The target is a MoaD/ThiS family protein from a Candidatus Bathyarchaeota archaeon.

Target sequence: MIRLAYETVLMRYSLISPLFSYCYGVCTLQVSIRFFTSLRELIGKKEETLAFPQGASVTVDMVLSSLVKLYGKPFVEYIYNHKTGEVKGFLQLLVNGKSIATLSGLKTELATGDVLAILPPVGGG

Starting minibinder sequence: QKAKLESEIVQDGDTLSANAILTDKNGEEMTLAMRFKIINGKAQYQGIITEGKFLPPKSPSEPVSLEKAIEAANDFIDYAEPVVKRQQ

All structures and effects on binding described here are computed predictions, untested by experiment.

## Variant 1: D75N

The D75N mutant should bind the target far less avidly than the starting design, our initial reference. D75, on the binder's helix, forms salt bridges with target R34 and R40 and rests against target F36. With asparagine, the model finds no reliable binding arrangement. Asparagine is similar in size but neutral, so the negative charge probably matters. D75 stays.

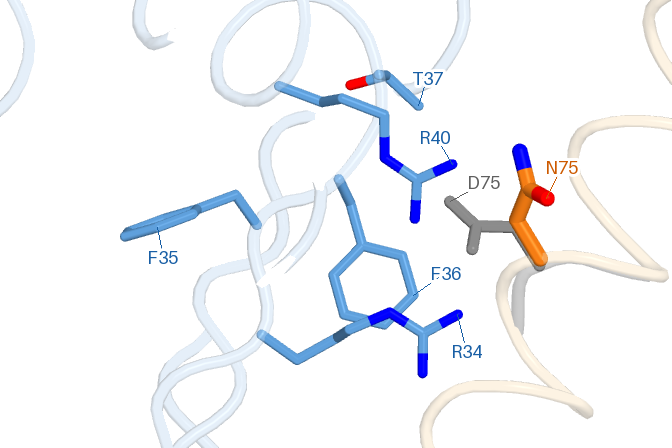
D75N overlaid on the reference pose, with the old side chain gray, the new one orange, and target R34, F36, T37 and R40 blue. Each close-up shows one of several predicted models, with close polar atoms joined by dashes; the text follows the consensus of the predictions, so the two can differ.

## Variant 2: Y79L

As a result of Y79L, much of the predicted affinity is lost. The binder's helical Y79 lies against target R34, F36, L94, V115 and A117 and hydrogen-bonds to the target backbone at N96 and G97. The leucine variant cannot be docked with confidence, suggesting that hydrophobicity alone cannot replace tyrosine's ring and hydroxyl. The mutation is dropped.

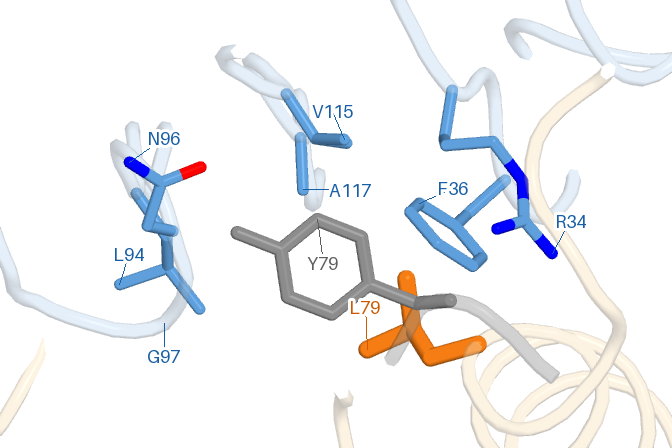
Y79L among target R34, F36, L94, N96, G97, V115 and A117.

## Variant 3: Y79V

Put simply, Y79V is predicted to make this binder stick far less tightly. Again, no dependable complex emerges. Valine is shorter than leucine and less comfortable in a helix, and it probably cannot fill tyrosine's place between target F36 and G97. Y79 stays.

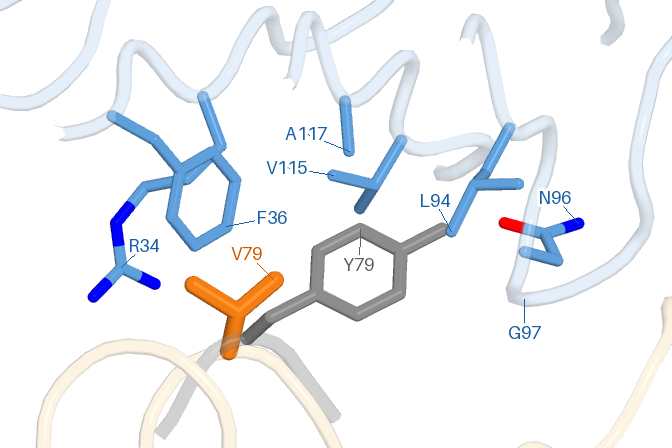
Y79V overlaid on the reference pose, near target R34, F36, L94 and G97.

## Variant 4: S61A

The S61A mutant should bind about as well as the reference. In a binder loop, S61 only grazes the target's tail around V122 and G123, as does alanine. Binder K58 loses contact with target F90, and binder E71 approaches the like-charged target E41, with little net effect. The serine hydroxyl seems dispensable here, but the reference is unchanged.

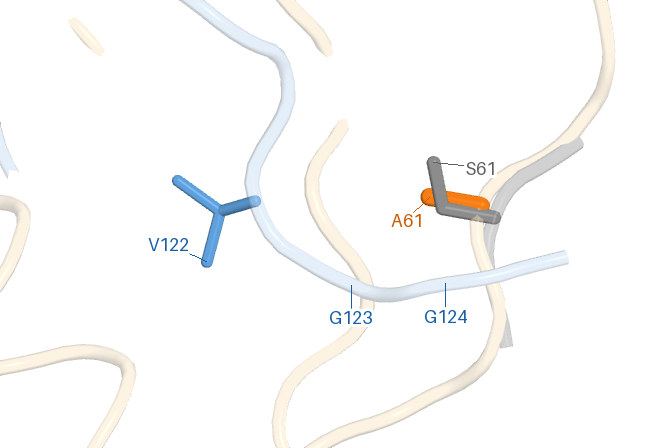
S61A near target V122, G123 and G124, with the old binder overlaid on the new pose.

## Variant 5: K53E

As a result of K53E, affinity is expected to fall. K53, on the binder's fifth strand, leans on target T102, which glutamate hardly reaches. Binder E51 also loses its hydrogen bond to T102, while binder I48 and L55 part from target L94 and Q92, respectively. The charge reversal may loosen this whole edge of the sheet, and it is not kept.

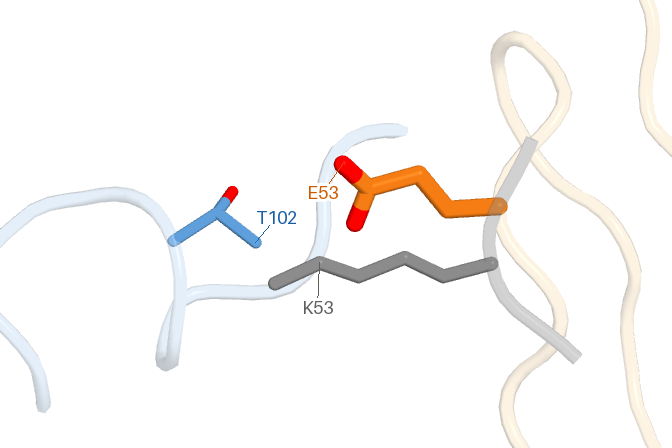
K53E beside target T102.

## Variant 6: I48D

Put simply, I48D should make this binder stick much less tightly. I48, on the binder's fourth strand, nestles against target Q92 and L94, whereas the aspartate variant has no convincing placement. Burying a charge beside a leucine is costly, which is a likely explanation. The reference stands.

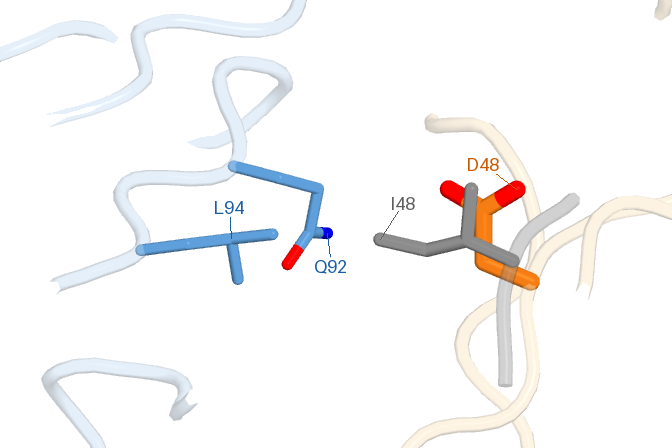
I48D overlaid on the reference pose, beside target Q92 and L94.

## Variant 7: M30E

The M30E mutant should bind less avidly than the reference. M30, on the binder's third strand, covers target G97 and K98. Glutamate could in principle pair with that lysine, but it makes no lasting contact with the target. Methionine's nonpolar surface appears to outweigh the contacts gained elsewhere, and M30 stays.

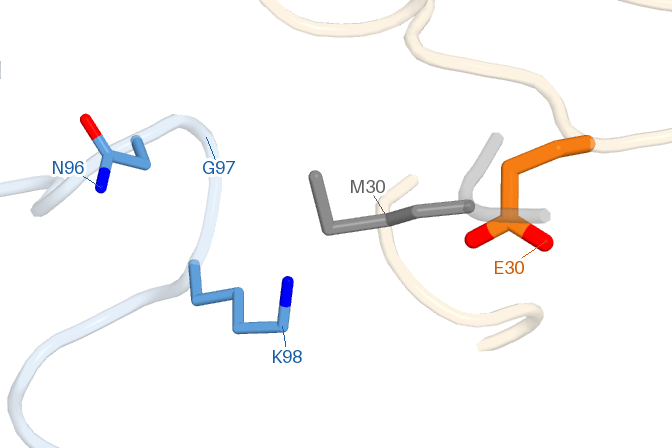
M30E beside target N96, G97 and K98.

## Variant 8: S59E

As a result of S59E, predicted affinity is gained. The binder's loop residue S59 has no consistent partner, but E59 settles against target G89 and forms a backbone-to-backbone hydrogen bond with it. Binder Y45 and the backbone of binder L55 gain hydrogen bonds to target Q92, although contacts with target T102 are lost. Since the bond to G89 does not use the carboxylate, the benefit may come from repositioning the loop. This variant becomes the reference.

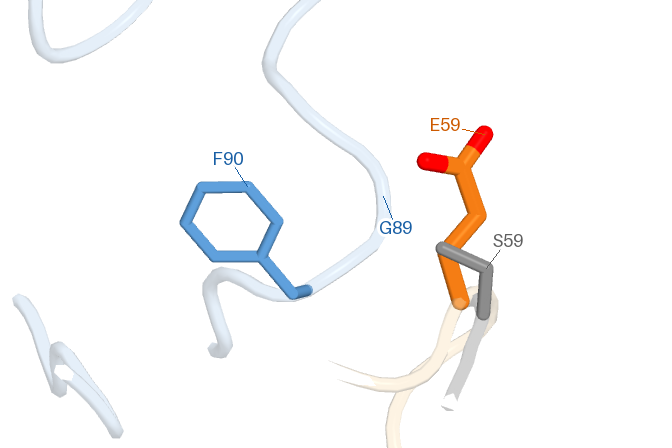
S59E near target G89 and F90, with the old binder overlaid on the new pose.

## Variant 9: Y45D

Put simply, Y45D is expected to make this binder stick less tightly. Y45, on the binder's fourth strand, hydrogen-bonds to target Q92 and lies against both Q92 and P121. Aspartate keeps the P121 contact but bonds to the backbone of target V122 instead. Binder L55 and P57 also let go of Q92, so the trade apparently costs more than it returns. Y45 stays.

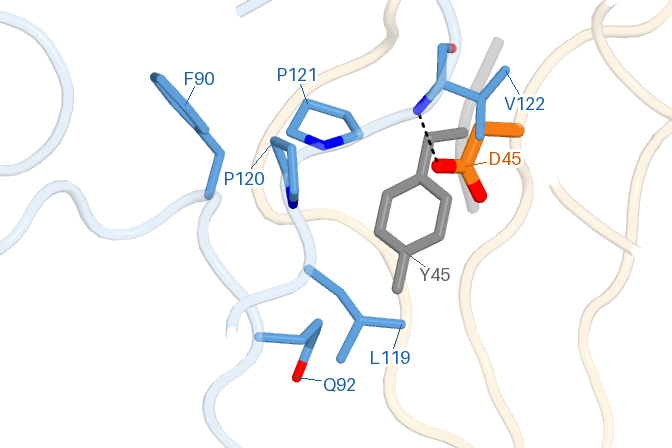
Y45D with target F90, Q92, P121 and V122.

## Variant 10: T50L

The T50L mutant should bind far less avidly than the reference. T50, also on the binder's fourth strand, hydrogen-bonds to the backbone of target G97. With leucine, no trustworthy complex is modeled. The missing hydroxyl, the added bulk or both could be responsible, and T50 is retained.

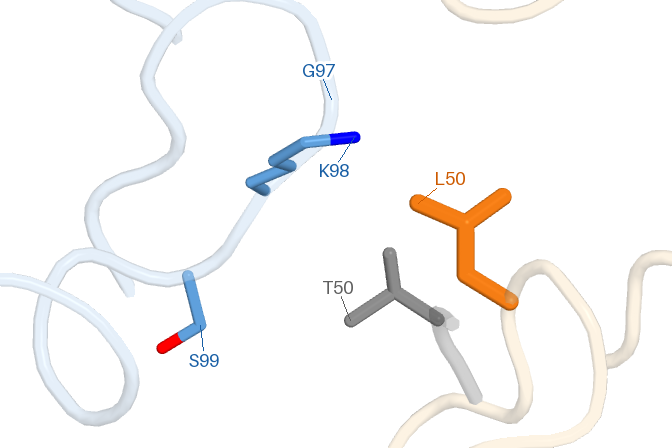
T50L beside target G97, K98 and S99.

## Variant 11: I48V

As a result of I48V, affinity is predicted to rise. Both isoleucine and valine touch target L94, so the contacts do not explain the gain. Valine remains hydrophobic and well suited to a strand, and its smaller size may simply fit better. The reference now carries I48V+S59E.

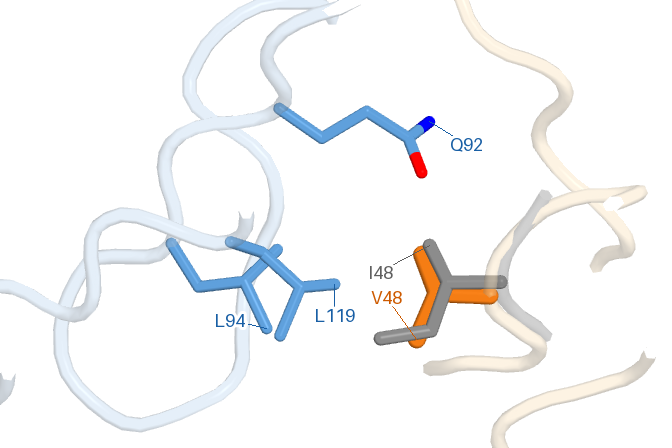
I48V with target Q92, L94 and L119.

## Variant 12: E71K

Put simply, E71K should make this binder stick less tightly. The binder's helical E71 touches target T37 and forms a salt bridge with target R40, but sits near the negative target E41. Lysine gives up the favorable contacts and only brushes E41, while binder K68 loses its own salt bridge to that residue. Relieving the repulsion seems not to repay these losses, and E71 stays.

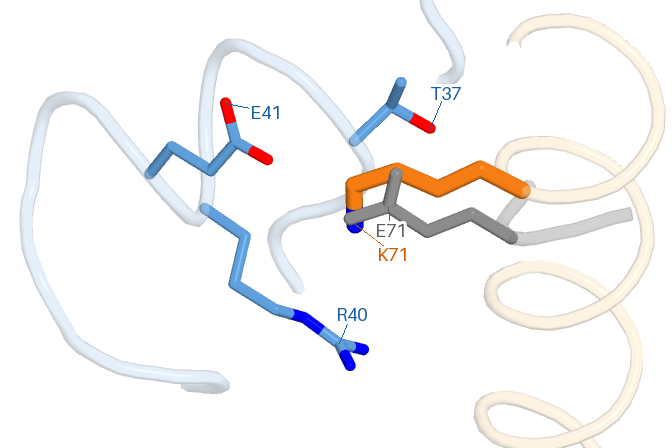
E71K with target T37, R40 and E41.

## Variant 13: Y79V

The Y79V mutant, now made on I48V+S59E, should bind much less avidly than the reference. Here binder Y79 contacts target R34, F36, V115 and A117 and bonds to the target backbone at G97. Valine again leaves the binder without a credible placement, suggesting that the accepted mutations have not removed its dependence on this large side chain. Y79 stays.

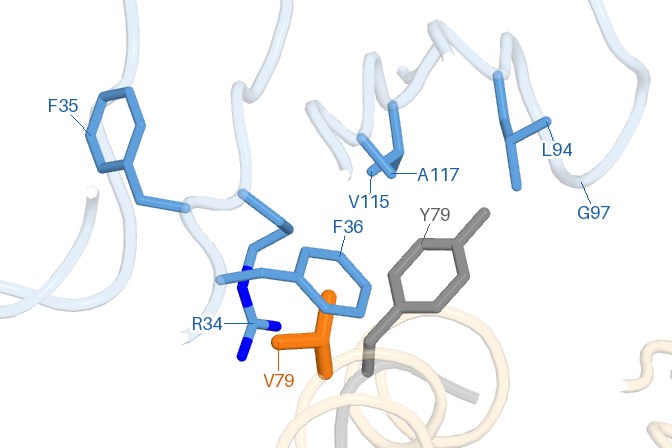
Y79V among target R34, F36, G97, V115 and A117.

## Variant 14: V48Y

As a result of V48Y, a great deal of predicted affinity is lost. Tyrosine keeps valine's contact with target L94 and adds target Q92. Other contacts appear too, but binder M30, M34 and P57 separate from target G97, L119 and F90, respectively. The bulky ring may shift the binder out of its close fit, so touching more of the target locally need not help. V48 stays.

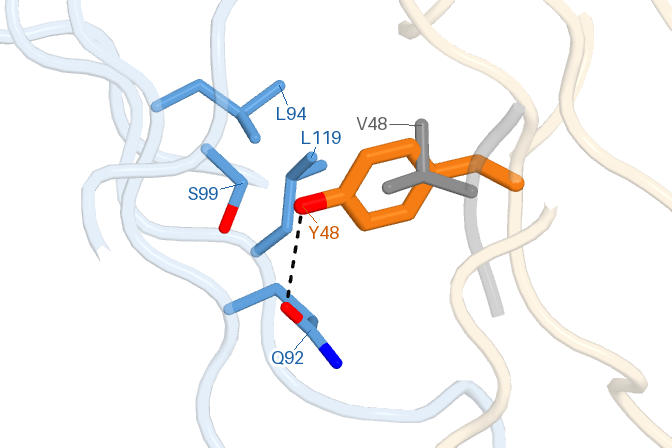
V48Y with target Q92, L94, S99 and L119.

## Variant 15: Y79F

Put simply, Y79F is predicted to make this binder stick less tightly. Phenylalanine still meets target R34, F36 and A117, but loses target V115 and the hydrogen bond to the G97 backbone. The penalty is milder than with valine, which suggests that the ring and the hydroxyl each contribute. Tyrosine is retained.

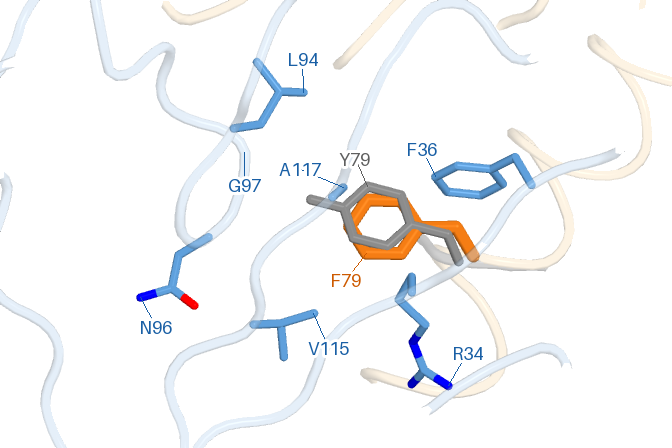
Y79F among target R34, F36, G97, V115 and A117.

## Variant 16: E51D

The E51D mutant should bind less avidly than the reference. E51, in a binder loop, lies along target K98. Aspartate has the same charge but scarcely reaches the lysine, and binder V48 also loses contact with target L94. Side-chain length seems to count here, and E51 stays.

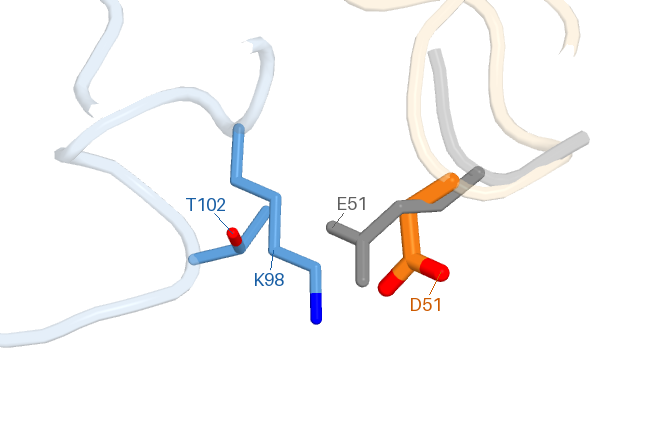
E51D beside target K98 and T102.

## Variant 17: P57M

As a result of P57M, computed affinity drops sharply. The binder's loop residue P57 rests on target F90 and Q92, whereas methionine meets target F90 and P121. Binder M34, Y45 and V48 also lose their packing against target L119, Q92 and L94, respectively. Proline's rigidity may hold the loop in a shape that seats the neighboring sheet. P57 is kept.

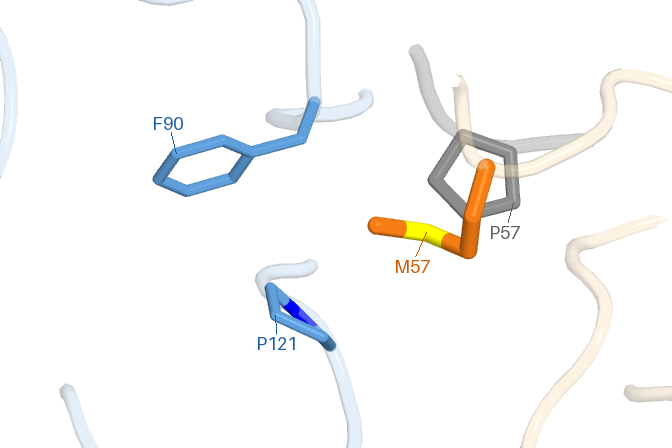
P57M near target F90 and P121, with the old binder overlaid on the new pose.

## Variant 18: P82S

Put simply, P82S should make this binder stick far more tightly. P82 sits in the binder's helix without a stable target contact, while serine hydrogen-bonds to target R34. Binder Y79 gains contact with target L94 and hydrogen bonds to the target backbone at L94 and N96, although binder D78 loses its salt bridges to target R34 and K46.

Proline distorts helices, so removing it may let Y79 seat better, though this variant cannot separate that effect from serine's own bond. P82S joins the reference.

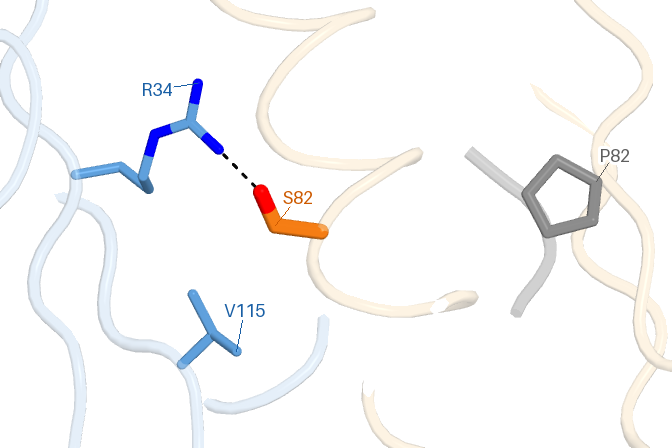
P82S near target R34 and V115, with the old binder overlaid on the new pose.

## Variant 19: L55K

The L55K mutant should bind much as the reference does. This position on the binder's fifth strand hydrogen-bonds to target Q92 through its backbone, which lysine does equally well. That probably explains the tolerance. A new contact between binder F36 and target P121 brings no clear benefit, and L55 stays.

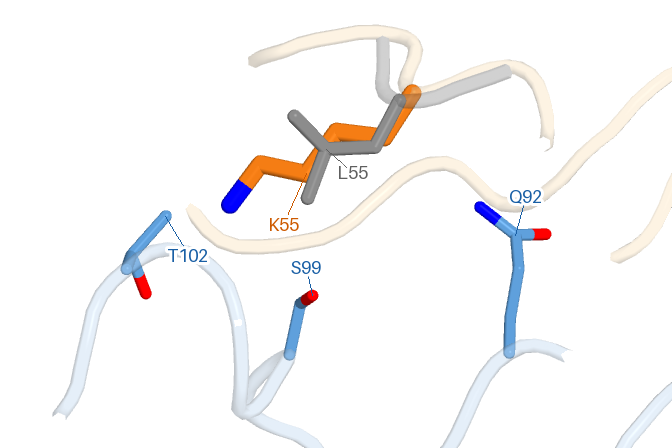
L55K with target Q92, S99 and T102.

## The final design and what the target favors

The best design carries I48V+S59E+P82S and is predicted to bind far better than the starting design, with a confidently modeled interface.

Final sequence: QKAKLESEIVQDGDTLSANAILTDKNGEEMTLAMRFKIINGKAQYQGVITEGKFLPPKEPSEPVSLEKAIEAANDFIDYAESVVKRQQ

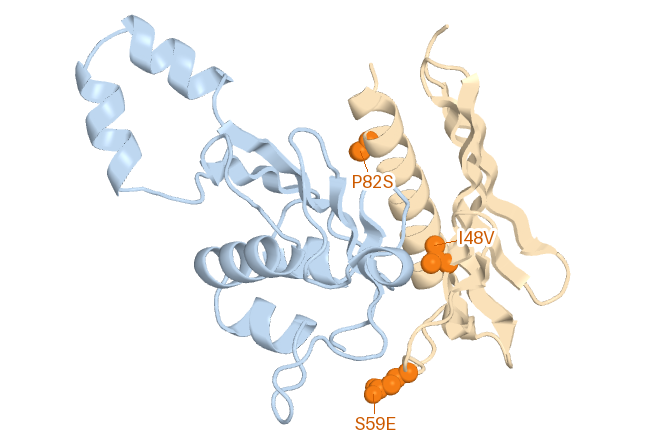
The final complex, with the target pale blue, the binder pale orange and the side chains changed by I48V+S59E+P82S as orange spheres.

On the binder's helix, the predictions favor tyrosine at 79, with its ring against target R34, F36 and A117 and its hydroxyl reaching the target backbone around G97. They also favor acidic side chains at binder positions 71 and 75, facing target R40, and serine over proline at 82, beside target R34.

On and around the binder's sheet, they favor a compact hydrophobic residue at 48 against target L94, threonine at 50 for the backbone of target G97, and tyrosine at 45 for target Q92. Methionine at 30 and glutamate at 51 suit target K98, and lysine is preferred to glutamate at 53. In the binder's loop, proline at 57 and glutamate at 59 suit the target stretch from G89 to Q92. Binder positions 55 and 61 tolerate the substitutions tried.

The predictions argue against neutralizing binder position 75, reversing the charge at 71, placing acids at 30, 45 or 48, adding bulk at 48 or 50, trimming the side chains at 51 or 79, and exchanging the rigid proline at 57 for methionine.